# Tuning a minibinder against a Rhodospirillaceae PAS domain-containing protein

Target, a PAS domain-containing protein from a Rhodospirillaceae bacterium, or one domain of it: MVTAKVFDVDVDDALRQTLDYWRRLCGQRRMPARKDLNPADIPRLLPKLMLAEVANPTAKTGPNSHAGNATASALVQAPQFRFRLVGTEVTGQFGTELTGLRLSEVDYGAQADAVAALYRRVLDCGEPQFARIDFTLGPGLPVQMEHLLLPLSDDGSHVNMILAVLHCQ

Starting minibinder, 73 residues: ESEEERKKEFKKIAEKMKEEVLKKYGIDDEELEKEMEEFVEKLGKIPVDLKEFKRSLKVFLAFQDLEFEELLQ

The target site has a nonpolar centre formed by L37, P39, A40, P43, L46, P47, L49, L51 and L85. Around it lies a polar rim that includes R34, N38, D41, R44, R84 and T88. The binder covers this surface with helix 2, helix 3 and the loop between them. Every structure and every effect on binding described here is predicted by computation, not measured.

Each mutant is made from, and compared with, the current lead, which at first is the starting design.

## The core and its surroundings

V59Y is expected to reduce affinity sharply. In binder helix 3, V59 fits against target L46, L85, G87 and T88. The tyrosine reaches target P39 and hydrogen-bonds to the backbone of L46 and L49, but the binder shifts and its F39 leaves target P43. The ring probably needs more room than the original arrangement allows.

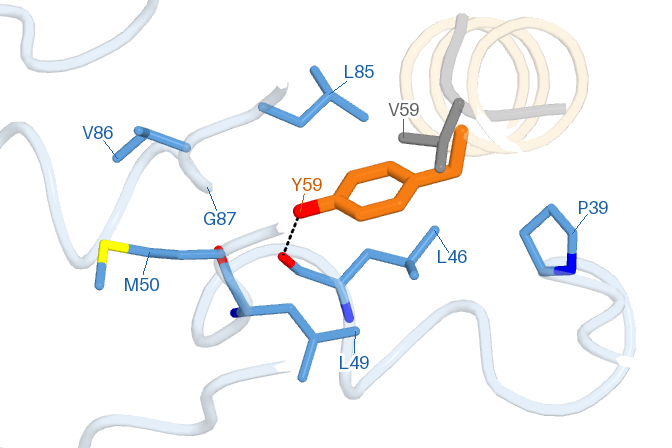
V59Y near target P39, L46, L49 and L85, with the earlier binder overlaid on the new pose, the old side chain gray, the new one orange and target residues blue. Throughout, dashed lines are the polar contacts of just the one model drawn; the text counts only contacts that most of the models share.

L22I/E35R is expected to enhance affinity, and it becomes the current lead. Binder position 22, in helix 1, has no stable target contact with either side chain, and position 35, in helix 2, only grazes target A40 before and after. Nearby, binder E38 gains a hydrogen bond to target N38, while binder K42 loses its bond to the target A40 backbone. These contacts do not clearly explain the gain, and neither substitution can be credited alone.

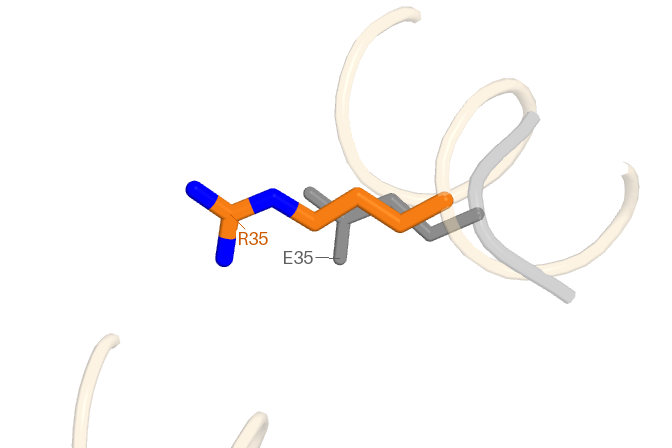
E35R, with no target residue near enough to draw.

## The ends of helix 3

With R55N, predicted affinity is essentially unchanged, so the current lead stays. Binder R55 hydrogen-bonds to target T88 through its own backbone. The asparagine rests against T88 instead, and binder V59 loses touch with that threonine. The long, charged side chain appears dispensable here.

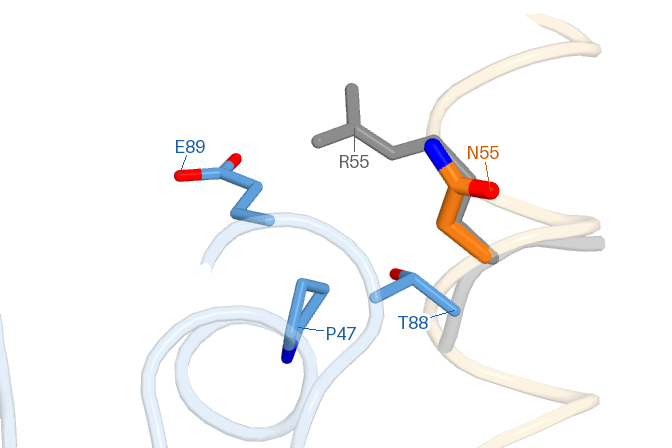
R55N beside target P47, T88 and E89.

E70D is expected to reduce affinity. Binder E70 lies against target R34 and forms a salt bridge with it. The shorter aspartate bridges to both R34 and R84 on the target but gives up the packing, and binder E67 loses its own bridge to R34. Glutamate's reach may be worth more than an extra charged partner.

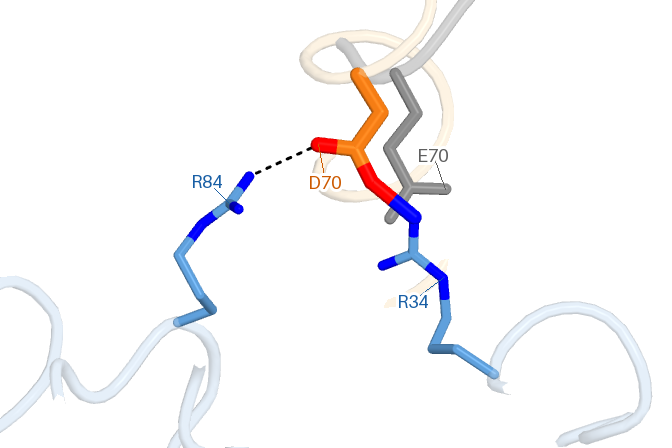
E70D with target R34 and R84.

## The face of helix 2

For L43A, the expectation is a large reduction in affinity. Binder L43 sits on target P43, whereas alanine only brushes target A40. The binder moves, separating its F39 from target P43 and its E38 from target N38. Leucine's bulk against the proline ring likely helps seat the whole helix.

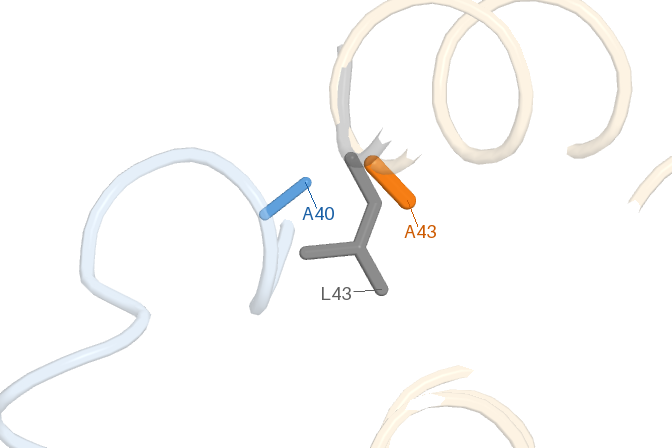
L43A near target A40, with the earlier binder overlaid on the new pose.

E38I is expected to reduce affinity greatly. Binder E38 touches target A40 and hydrogen-bonds to N38, although it lies near the like charge of target D41. Isoleucine removes that repulsion along with any side-chain hydrogen bonding, and the mutant cannot be placed reliably on the target. The polar contact may outweigh the cost of the charge.

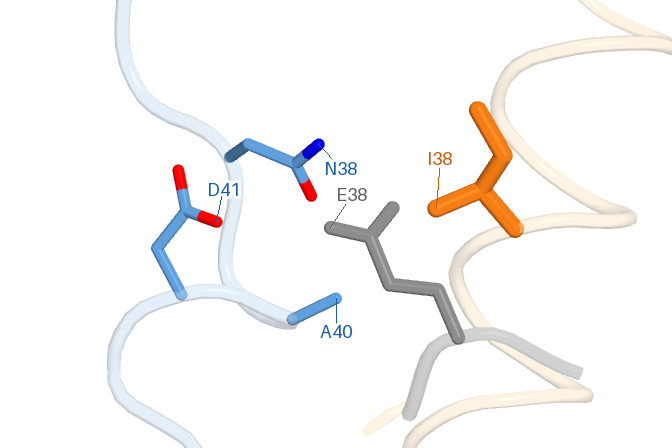
E38I with target N38, A40 and D41.

## Along helix 3

A steep reduction in affinity is expected from K58Q. Binder K58 leans on target T88, and with glutamine no dependable binding arrangement emerges. That modest contact does not account for so large an effect.

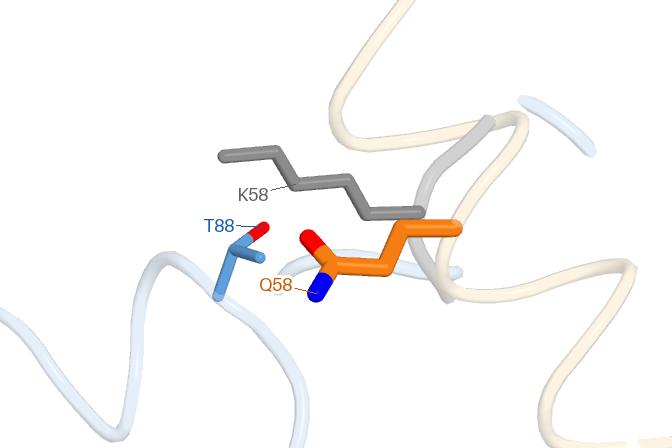
K58Q beside target T88, overlaid on the earlier design's pose.

R55Y is expected to reduce affinity strongly. In place of the backbone hydrogen bond to target T88, tyrosine spreads over target L46, L85, G87 and T88 and bonds to the G87 backbone. The binder repositions, losing helix 2 contacts with target N38, A40 and P43. Since asparagine is tolerated here, the likely trouble is a ring competing for the surface that binder V59 occupies.

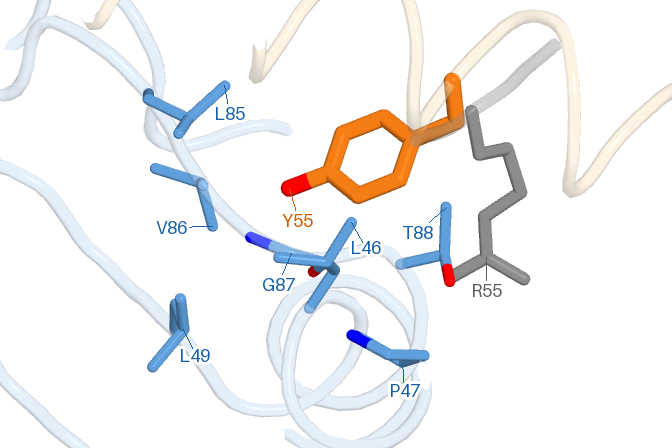
R55Y among target L46, L85, G87 and T88, with the earlier binder overlaid on the new pose.

L66T brings a large expected reduction in affinity. Binder L66 lies against target R84, and the threonine mutant has no well-defined placement. A shorter, beta-branched residue could both cover the arginine less well and weaken the helix.

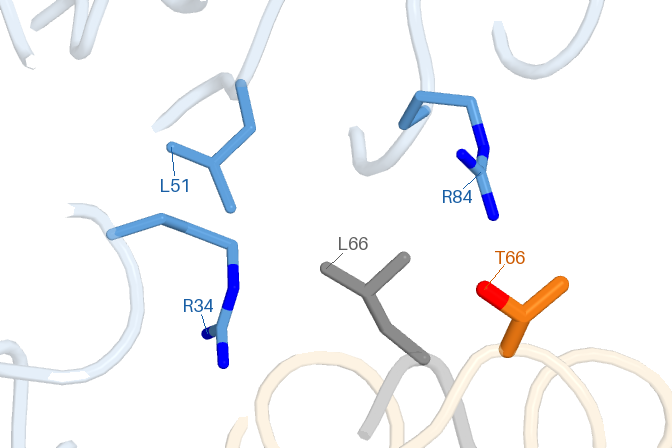
L66T near target R34, L51 and R84, overlaid on the earlier design's pose.

## The loop and the adjoining helices

I46N is expected to reduce affinity. From the binder loop, I46 contacts target R44, while asparagine finds no lasting partner. The binder shifts, and its E38 parts from target N38 and A40. A short, neutral amide seems a poor means of holding the arginine.

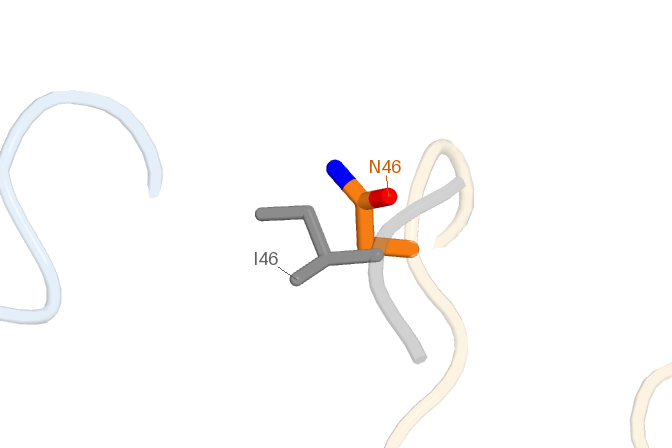
I46N, with the earlier binder overlaid on the new pose and no target residue near enough to draw.

Together, F39Q/E52D are expected to reduce affinity severely. In the current lead, F39 of helix 2 covers target A40 and P43, and E52 of helix 3 forms a salt bridge with target R44. The mutant's position on the target is uncertain. Lost nonpolar surface, a shorter acid or both could be responsible.

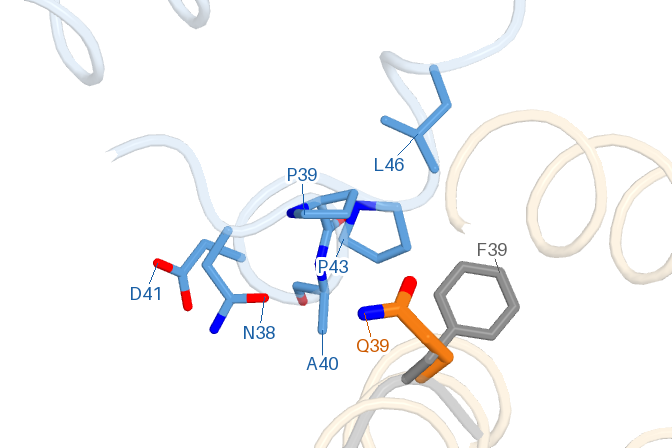
F39Q near target P39, A40 and P43, overlaid on the earlier design's pose.

Reduced affinity is expected for V59A. Of the valine's target partners, L46, L85, G87 and T88, alanine keeps only L46. Taken with V59Y, this suggests a space that alanine underfills and tyrosine overfills.

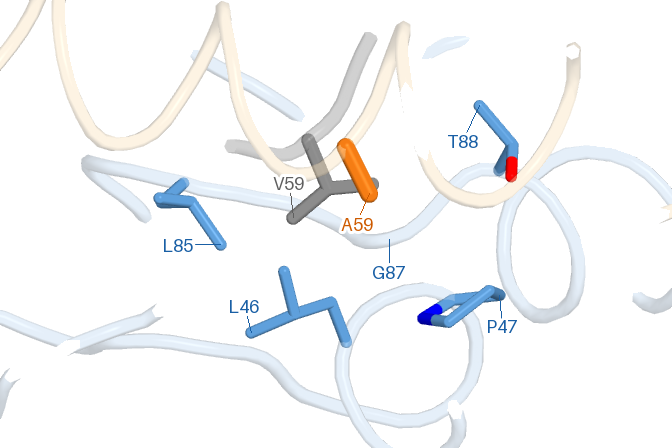
V59A with target L46, L85, G87 and T88.

I46E is expected to enhance affinity, and it joins L22I/E35R in the current lead. Glutamate preserves the packing against target R44 and adds a salt bridge to it. Elsewhere, binder R35 now hydrogen-bonds to target N38, and binder K42 regains its bond to the target A40 backbone. Unlike asparagine, glutamate probably has both the length to lie along the arginine and the charge to pair with its tip.

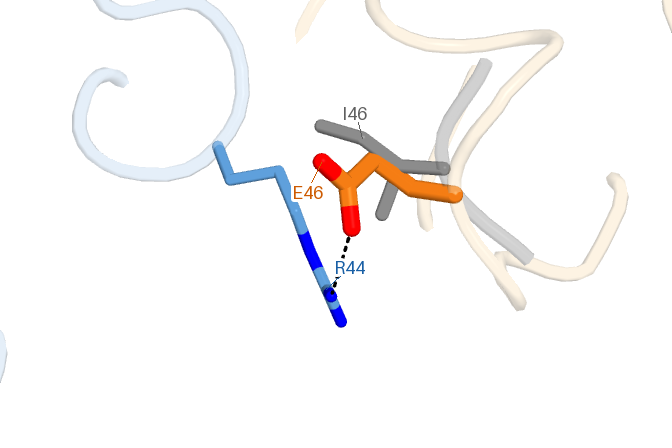
I46E beside target R44.

F39L/V48L leaves expected affinity about where it is and is not carried forward. Binder L39 keeps the phenylalanine's contact with target P43 but not A40. In the loop, L48 only skims target R44, where valine sits closely, and binder E52 loses its bridge to that arginine. The contacts do not show why these losses cost so little.

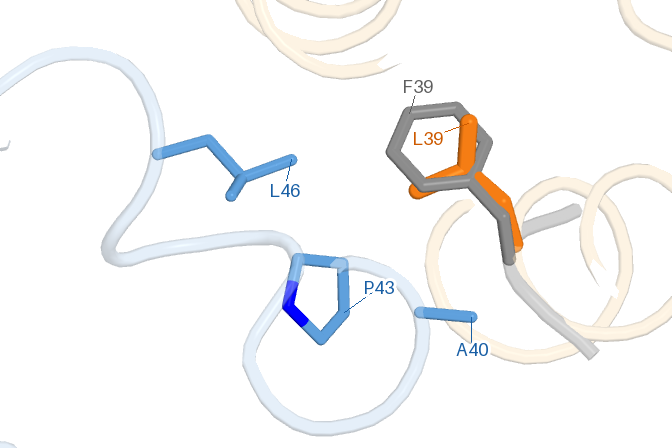
F39L with target A40, P43 and L46.

E52K is expected to reduce affinity drastically. Binder E52 pairs with target R44, and the lysine mutant settles into no reliable pose. The preceding mutant loses this salt bridge at little cost, so the likelier problem is a positive charge placed beside the arginine.

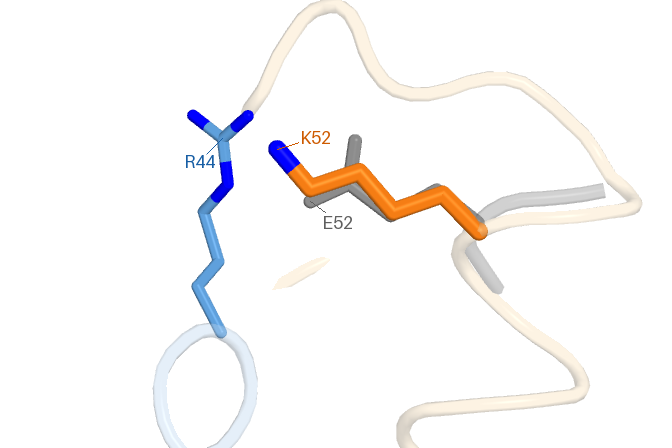
E52K beside target R44, overlaid on the earlier design's pose.

## The leucine patch and target R34

F63W is expected to enhance affinity and is added to the current lead. Binder F63, in helix 3, nestles among target L37, P39, L46, L49, L51 and L85, and tryptophan retains all but L49. Binder E67 gains packing against target R34, while binder A62 leaves target L85 and binder K42 loses its bond to target A40. The broader indole may fill this nonpolar patch better, even without new partners.

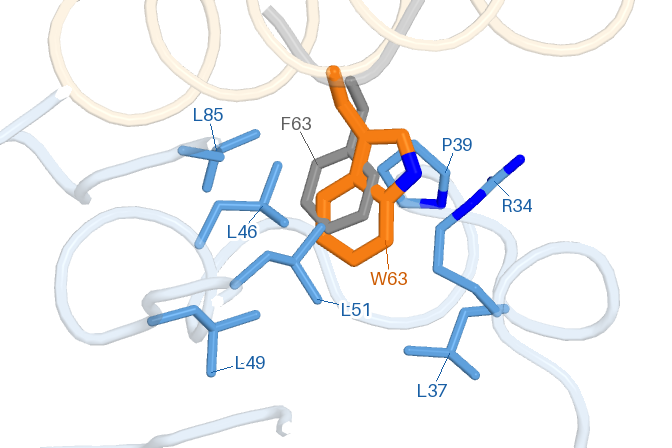
F63W among target L37, P39, L46, L49, L51 and L85.

V48L/E67D is expected to reduce affinity sharply. Leucine at binder position 48 again loosens the contact with target R44. In helix 3, D67 keeps the salt bridge to target R34 but loses glutamate's packing, and binder R35 and E38 lose their hydrogen bonds to target N38. The resemblance to E70D casts suspicion on the shorter acid, but neither substitution is tested alone.

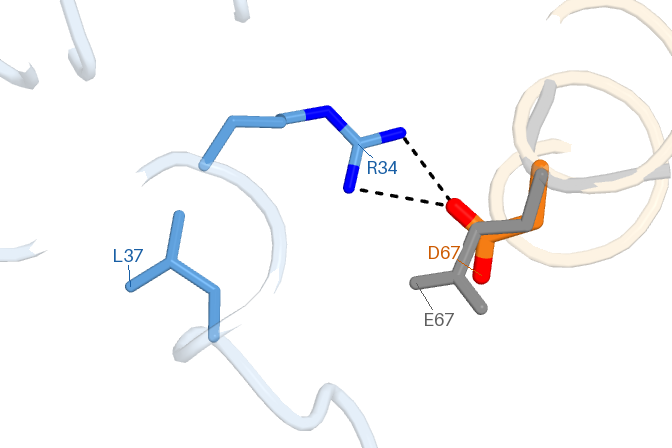
E67D with target R34 and L37.

## What the target wants from a binder

The best design carries L22I/E35R/I46E/F63W. Its modelled interface is confident, and the combination is expected to enhance affinity greatly over the start.

Final sequence: ESEEERKKEFKKIAEKMKEEVIKKYGIDDEELEKRMEEFVEKLGKEPVDLKEFKRSLKVFLAWQDLEFEELLQ

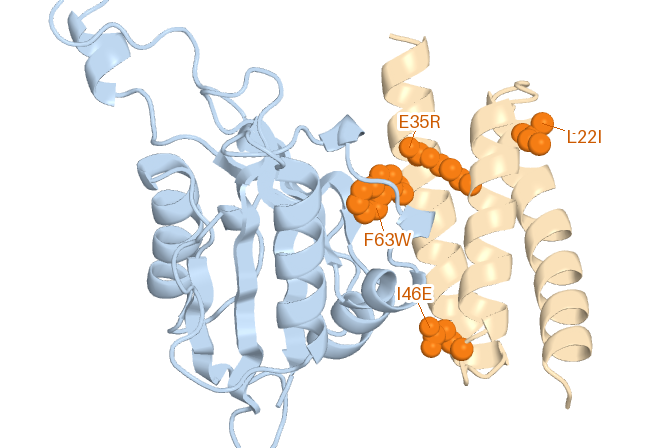
The whole final complex, with the target pale blue, the binder pale orange and the side chains that differ from the start as orange spheres.

At the centre, the predictions favor nonpolar binder side chains of well-matched size: tryptophan at 63 on the target's leucine patch, valine at 59 against target L46 and L85, and leucine at 43 on target P43. Binder position 39 appears to accept phenylalanine or leucine.

At the rim, they favor glutamates facing the target's arginines, with binder E46 and E52 at target R44, and binder E67 and E70 at target R34. They also favor keeping binder E38 by target N38, K58 by target T88 and L66 by target R84, along with the binder's I22/R35 pair.

In the binder, the predictions argue against tyrosine at 55 or 59, alanine at 43 or 59, asparagine at 46, a positive charge at 52, and shortening the rim glutamates to aspartate. New local contacts are not expected to help when they pull helix 2 away from its partners on the target.